# A nanobody against the helical face of very-short-patch-repair endonuclease

The surface that this nanobody covered on very-short-patch-repair endonuclease, a DNA repair enzyme, was mostly helical. It ran across two helical stretches and the short link between them, then continued along a loop and onto a strand, mixing hydrophobic side chains with charged ones and exposed backbone. Each effect described here rests on a model's assessment of the interface, so structures and outcomes alike were computed, not measured.

Target sequence: MLSKKLIYQMRSELLSHITDAEIATGNNCARLGYKVIYQQPITTGRKLYFADIYLPDIKTIVECDGGYHFTAKQRRKDGNRSAGIWRLGYHVVRLSNHDARDINKVKAKIDMILRKARGRR

Starting nanobody sequence: QVQLQESGGGLVQPGGSLRLSCTASESISNLLRIGWYRQISGKERELVARIIKVYSSTDYSDSVKGRFTITRDNTKNTVYLQMNSLKRGDTAVYYCNALKLEGDFVPKIWGQGTQVTVSS

This is the structural model for those sequences.
């Protein structure tokens, strides 16, 4: 288990390397009225994951193509991580760099994921 | 809103030196990163050098390593780009750029640019 100090340091380094796609995504989510947390730490079992963009009001993770990650190996195992994140009740939206810059496409992708989550019941 | 003011551009011969300054309207210690980009005519803006808040680490593009040095003076809210051994290929408009986390937003802040011309 990593210390809170080390997690904070890892988050600060990731945040300092924020990409244009992450900036566009976060800014567009904020313009849509969501609270935005950048590089949100999430623990799935014994593994630590940092979500690029987290929207706490709807428990939704938004991930961008080409984002900087502190541990590249963990990113390559996204399939197992995504399943663990889904079991914790997070919604996950992935955006291309192109879509990140278009607020209407950002809104549509978020709305679609939330609609699918409700429709699964 | 953070404002950035560049100065120090000009005309210089190959092999010469220039020092660019960028002064921020607030403390640079509050920025996620601050640095210099350049736009060579006909090309996209490219990173030259930047200071990253965490550990005050620095990034340089490969084309300027060993020739350019970025430094900061927190008491003057200023970063400097010392450019030595200038080449014709360094001719560009140099822009100061900063990122700041402001609540839910990360505004990208650009200066107006300063021209550097390397010519014999």
């Amino acid at each position: 288990m990593l210390s809170k100090k080390l997690i904070y340091q890892m988050r600060s380094e990731l945040l300092s390397h924020i990409t244009d796609a992450e900036i566009a995504t976060g800014n567009n989510c904020a313009r849509l009225g969501y609270k935005v947390i950048y590089q949100q730490p999430i623990t799935t079992g014994r593994k630590l994951y940092f979500a690029d963009i987290y929207l706490p009001d709807i428990k939704t993770i938004v991930e961008c193509d080409g984002g900087y990650h502190f541990t590249a190996k963990q990113r390559r195992k996204d399939g197992n991580r995504s399943a663990g994140i889904w079991r914790l009740g997070y919604h996950v939206v992935r955006l291309s760099n192109h879509d990140a810059r278009d607020i209407n496409k950002v809104k549509a992708k978020i709305d679609m994921i939330l609609r699918k989550a409700r429709g699964r019941r | 809103q953070v404002q950035l003011q560049e100065s120090g551009g000009g005309l210089v011969q190959p092999g010469g030196s220039l020092r660019l300054s960028c002064t921020a309207s607030e403390s640079i210690s509050n920025l996620l990163r601050i640095g210099w980009y350049r736009q060579i005519s006909g090309k996209e803006r490219e990173l030259v050098a930047r200071i990253i808040k965490v550990y005050s680490s620095t990034d340089y593009s490969d084309s300027v390593k060993g020739r350019f040095t970025i430094t900061r003076d927190n008491t003057k809210n200023t970063v400097y780009l010392q450019m030595n051994s200038l080449k014709r290929g360094d001719t560009a408009v140099y822009y100061c750029n900063a990122l700041k986390l402001e609540g839910d937003f990360v505004p990208k802040i650009w200066g107006q640019g300063t021209q550097v011309t390397v010519s014999s």

Residues are numbered sequentially along each chain, without an antibody numbering scheme. At the start, the nanobody's CDR1 and CDR2 loops lay over the first helical stretch and the link. Binder Arg33 hydrogen bonded to the backbone of target Ile18, binder Ile52 rested on target Ser16, and binder Val54 lay against target Ser12 and Glu13.

CDR3 covered the rest. Its Leu99, Leu101 and Val106 gathered around target Ile23 and Tyr38, and its Phe105 lay across target Asn27, Ala30 and Arg31. Binder Asp104 reached target Lys35, Val36 and Tyr38, while binder Lys108 formed a salt bridge with target Asp20.

## CDR1 and CDR2 beside the first helix

Under the L32F variant, interaction with the target was predicted to be strongly disfavoured. Binder Leu32, in CDR1, had only grazed target Leu15 and Ser16, yet with phenylalanine there the nanobody could no longer be placed reliably on the target. A light contact need not mean spare room, and the rigid ring may have been too large for the gap. The starting design remained the parent, meaning the best design so far and the basis for the next variant.

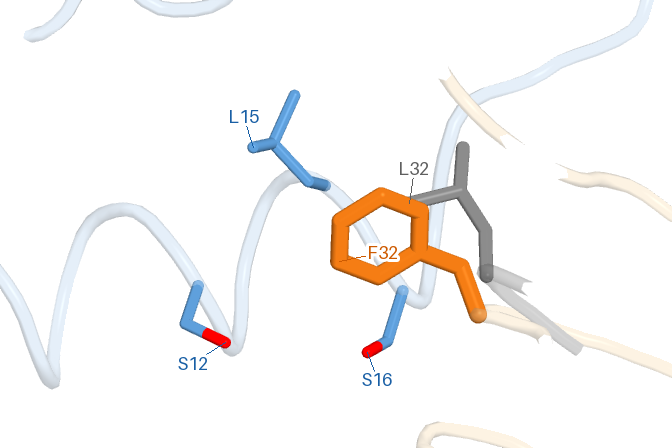
The L32F replacement beside target Ser12, Leu15 and Ser16, with the old side chain in gray, the new one in orange and the target's residues in blue. Throughout, dashed lines are the polar contacts of just the one model drawn; the discussion ignores those that don't recur across predictions.

When D59T was introduced, what we saw in the prediction was steady binding. Binder Asp59, in CDR2, had no lasting contact with the target, and neither did threonine. The negative charge apparently mattered little to the interface, and the parent was kept.

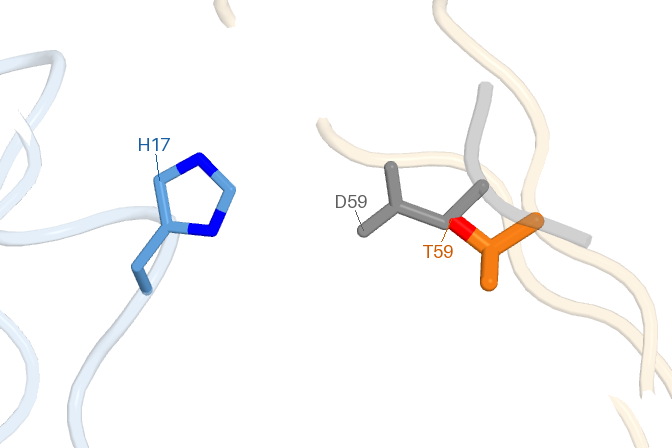
The D59T replacement, shown with target His17.

## CDR3 along the second helix

Per the model, F105L probably lowered affinity for the target by a large margin. The ring of binder Phe105 had spanned target Asn27, Ala30 and Arg31, neighbours on one face of the helix, whereas the leucine variant gave no dependable binding arrangement. Leucine is also hydrophobic, so the likely loss was the broad, flat surface that can cover an alanine and the flanks of two polar side chains at once. Phe105 stayed.

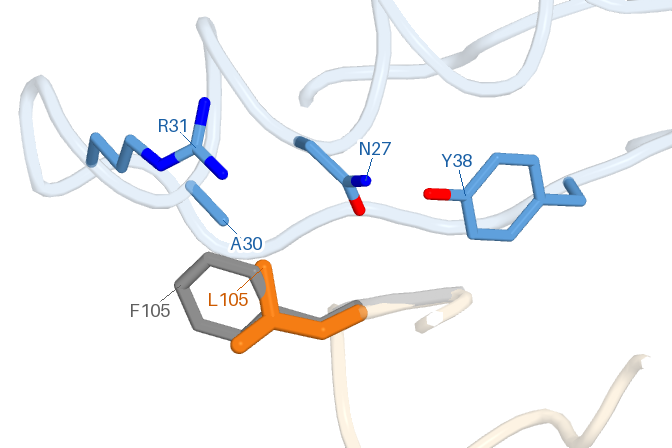
The F105L replacement among target Asn27, Ala30, Arg31 and Tyr38.

P107V was computed to be favourable for binding. Neither proline nor valine at this CDR3 position kept any contact with the target, so the contacts did not explain the gain. Valine restores a backbone NH and suits an extended chain, which may have helped its binder neighbours Val106 and Lys108 settle against the helix. This variant became the parent.

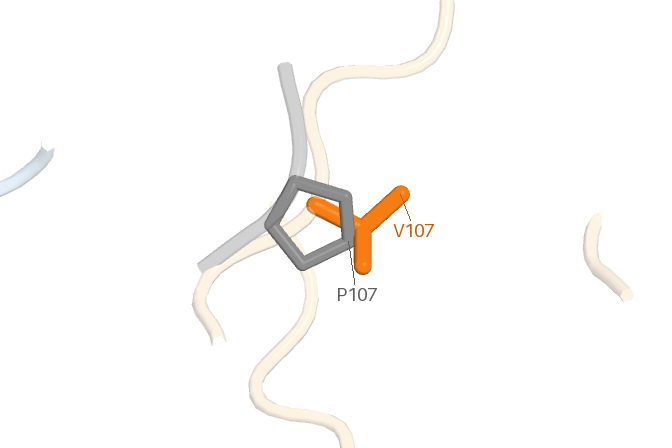
The P107V replacement, with no target residue near enough to be drawn.

When V106L was introduced into the new parent, predicted binding declined. Binder Val106 had sat against target Ile23 and Tyr38, with its backbone hydrogen bonded to target Asn27. Leucine kept all of this and also reached target Ile18, so the contacts alone would have suggested a gain. Perhaps the longer side chain crowded the site, or the β-branched valine held the loop in a better shape. The replacement was dropped.

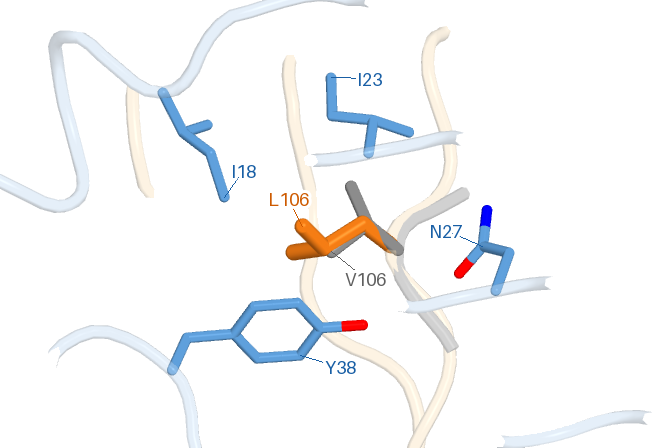
The V106L replacement among target Ile18, Ile23, Asn27 and Tyr38.

## The link and the first helix

Under the R33F variant, the modelled interaction was heavily disfavoured. In the parent, Arg33 of CDR1 hydrogen bonded to the backbone of both target Ser16 and Ile18, and with phenylalanine no trustworthy complex emerged. Carbonyl groups near the end of a helix often lack partners, and arginine can donate to several at once. A phenyl ring has no such donors, which probably accounted for the loss. Arg33 was retained.

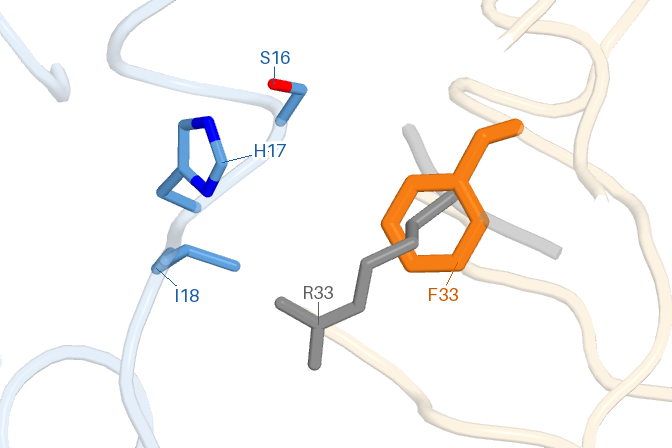
The R33F replacement next to target Ser16, His17 and Ile18.

With Y55R, what we saw was essentially unchanged predicted binding. Binder Tyr55, in CDR2, had leaned on target Glu13, and arginine formed a salt bridge with the same residue. Surface salt bridges often gain little because both charges must give up some water, and this one seemed worth no more than the contact it replaced. It was not carried forward.

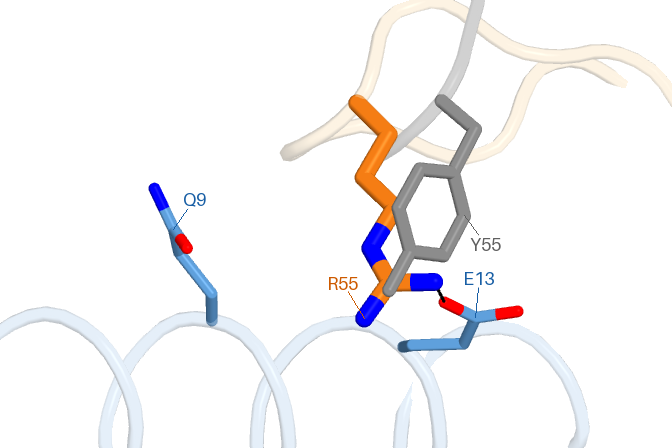
The Y55R replacement near target Gln9 and Glu13.

Per the model, K53T and Y55G together probably boosted affinity for the target. Binder Lys53 had brushed target Ser16 and binder Tyr55 had rested on target Glu13, while neither threonine nor glycine held a steady contact. The gain therefore had no obvious source in the contacts. Removing two large side chains, or adding glycine's backbone freedom, may have let CDR2 sit more comfortably, but neither replacement could be credited alone. Both passed into the parent.

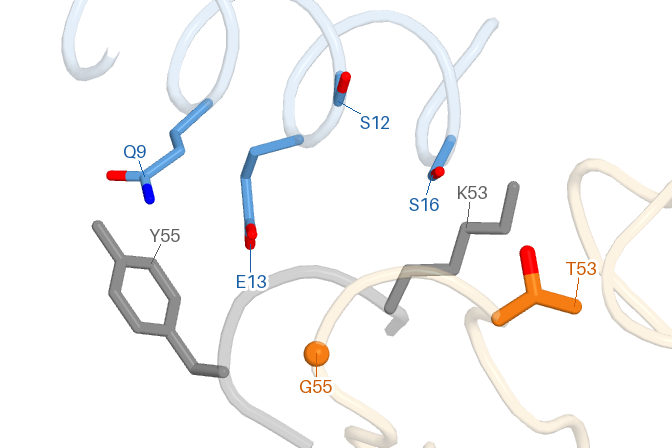
The K53T and Y55G replacements, shown with target Gln9, Ser12, Glu13 and Ser16.

## The Ile23 and Tyr38 patch and the CDR2 edge

V106L, tried on this updated parent, was predicted to be unfavourable for binding. As before, leucine added target Ile18 to the contacts with Ile23 and Tyr38 and preserved the backbone hydrogen bond to Asn27. The same result with two versions of CDR2 suggested that the preference for valine was local to this part of CDR3, and Val106 stayed.

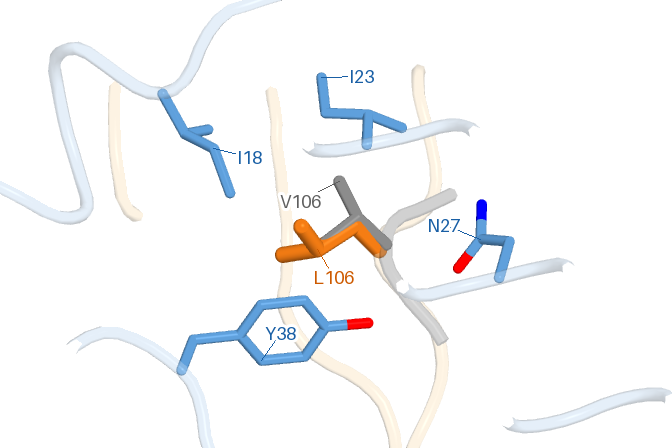
The V106L replacement, with target Ile18, Ile23, Asn27 and Tyr38 around it.

When T53G was introduced into the parent, computed binding held steady. Binder Thr53 had made no persistent contact, and glycine only just reached target Ser16. The threonine side chain thus seemed to add little of its own, although it remained in the parent.

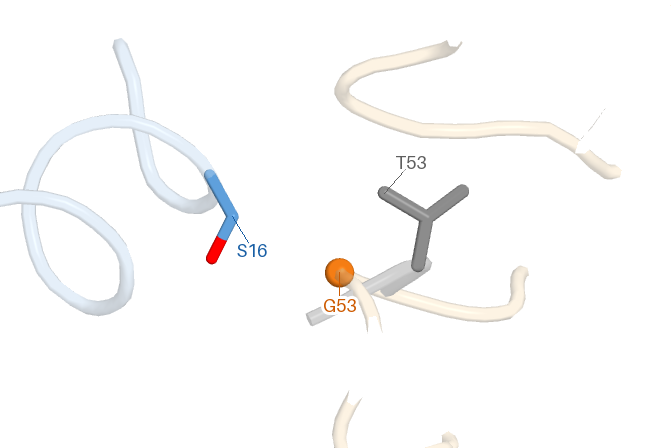
The T53G replacement beside target Ser16.

Under the L101H variant, interaction with the target was expected to be sharply disfavoured. Histidine still lay against target Tyr38, as binder Leu101 had, but the backbone hydrogen bond from binder Asp104 to that tyrosine disappeared. A flat, polar ring in place of an aliphatic side chain may have shifted CDR3 enough to spoil a bond three residues away. The parent kept its leucine.

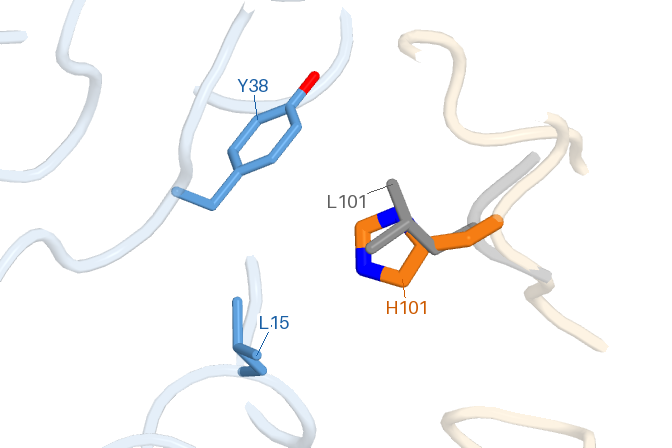
The L101H replacement with target Leu15 and Tyr38.

## The faces of the two helices

On introducing L32T and V54S together, we saw much looser predicted binding. Binder Leu32 was by now in firm contact with target Leu15, and threonine maintained that contact. Binder Val54 had been seated against target Ser12, which serine scarcely reached. Both replacements traded a hydrophobic side chain for a smaller, more polar one, so a loss of buried nonpolar surface was plausible, though the blame could not be divided between them. Neither was kept.

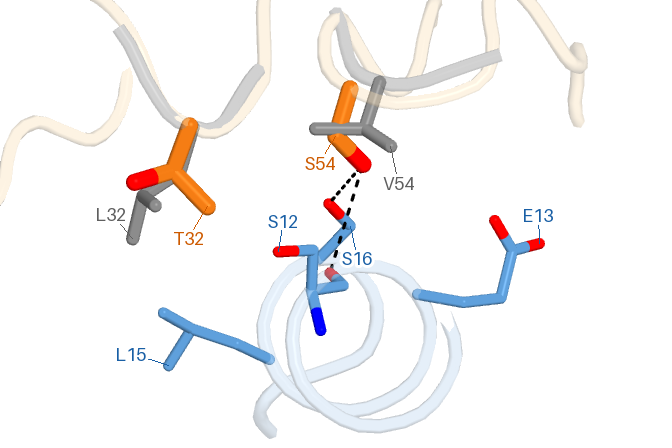
The L32T and V54S replacements along target Ser12, Glu13, Leu15 and Ser16.

Per the model, F105R probably lowered affinity a great deal. Of the three target residues under binder Phe105, arginine stayed packed against only Ala30, and it brought its positive charge close to target Arg31. Binder Asp104 also lost its hydrogen bond to the backbone of target Val36. Repulsion probably contributed, but uncharged leucine had also fared badly here, so the missing aromatic ring was the likelier common cause. The parent was unchanged.

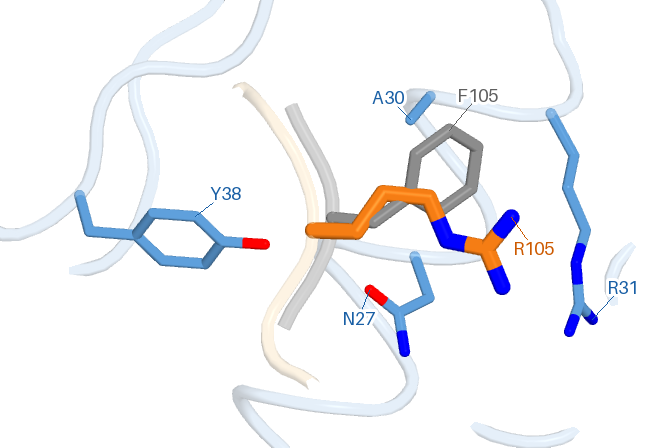
The F105R replacement among target Asn27, Ala30, Arg31 and Tyr38.

## The start of CDR3 and the surface at Ser16 and His17

K100S was unfavourable for binding in the prediction. Neither lysine nor serine at this CDR3 position made a steady contact with the target, so the contacts offered no explanation. The residue sat between binder Leu99 and Leu101, both at the interface, and might have influenced how they were presented. Lys100 stayed.

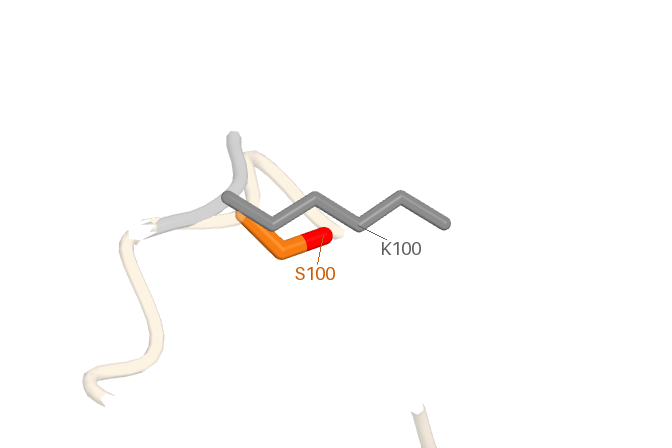
The K100S replacement, with no target residue close enough to appear.

When I52L and L101I were introduced into the parent together, modelled binding held steady. In CDR2, Leu52 covered target Ser16 and His17 just as Ile52 had. In CDR3, Ile101 kept the contact with target Tyr38 and added one with target Leu15. Both positions seemed to tolerate a change of branching that preserved size and hydrophobicity, although opposing effects could have cancelled. The pair was not adopted.

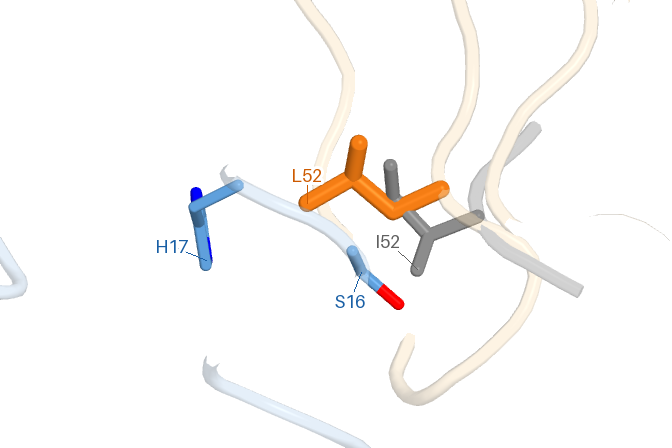
The I52L replacement beside target Ser16 and His17.

Under the I52Y variant, interaction with the target was predicted to be favoured. Tyrosine met the same target residues as binder Ile52, Ser16 and His17, so no new partner accounted for the gain. Its broad ring may simply have fitted this polar patch better, since aromatic side chains often pair well with histidine. The replacement was kept.

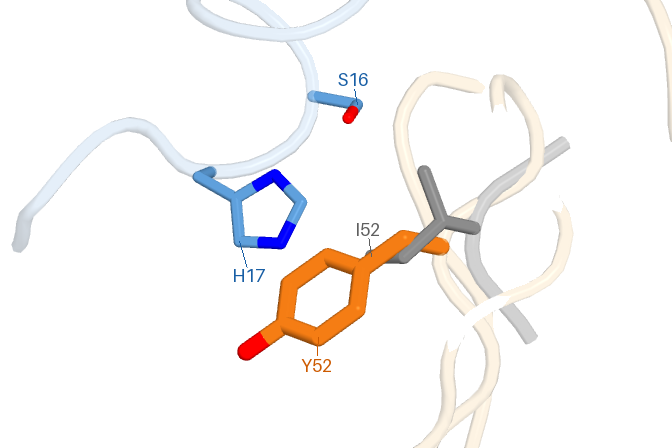
The I52Y replacement beside target Ser16 and His17.

## The interface as a whole

The best design overall carried I52Y, K53T, Y55G and P107V. It was predicted to bind far better than the starting nanobody, and its interface was modelled with confidence.

Final nanobody sequence: QVQLQESGGGLVQPGGSLRLSCTASESISNLLRIGWYRQISGKERELVARIYTVGSSTDYSDSVKGRFTITRDNTKNTVYLQMNSLKRGDTAVYYCNALKLEGDFVVKIWGQGTQVTVSS

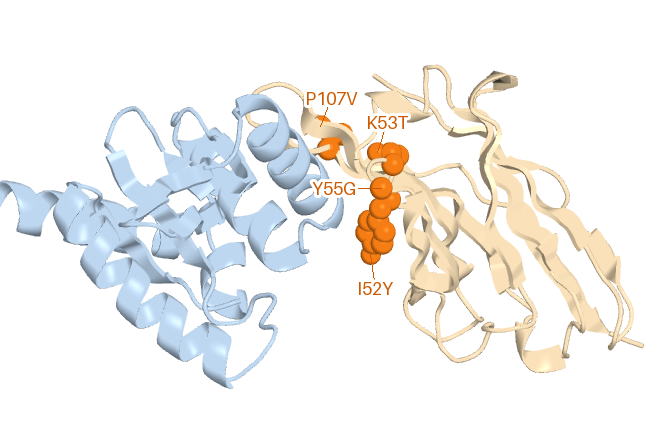
The whole final complex, with the target in pale blue, the binder in pale orange and the side chains that differ from the start as orange spheres.

In CDR3, the predictions favoured an aromatic ring at binder position 105 over target Asn27, Ala30 and Arg31, a compact valine at 106 against target Ile23 and Tyr38, and an aliphatic side chain at 101 beside that tyrosine. Binder Asp104 hydrogen bonded to target Val36 and Tyr38, and two strongly disfavoured variants each lost one of those bonds. Asp104 itself was never replaced, nor were binder Leu99 on target Ile23 and binder Lys108 on target Asp20, so their needs remained untested.

Over the first helix and the link, the predictions favoured arginine at binder position 33 to engage the target's backbone and tyrosine at 52 to cover target Ser16 and His17. Leucine at 32 and valine at 54 were best left in place. Residues without steady contacts counted too: valine was preferred to proline at 107, lysine to serine at 100, and the smaller Thr53 and Gly55, as a pair, to the original residues.

The changes to avoid, by these predictions, were extra bulk at binder positions 32 and 106, small polar residues at 32 and 54 together, a polar ring at 101, and loss of the hydrogen bond donors at 33 or the aromatic ring at 105. An added contact or salt bridge did not by itself improve predicted binding, and this surface seemed to respond more to how well the existing contacts fitted.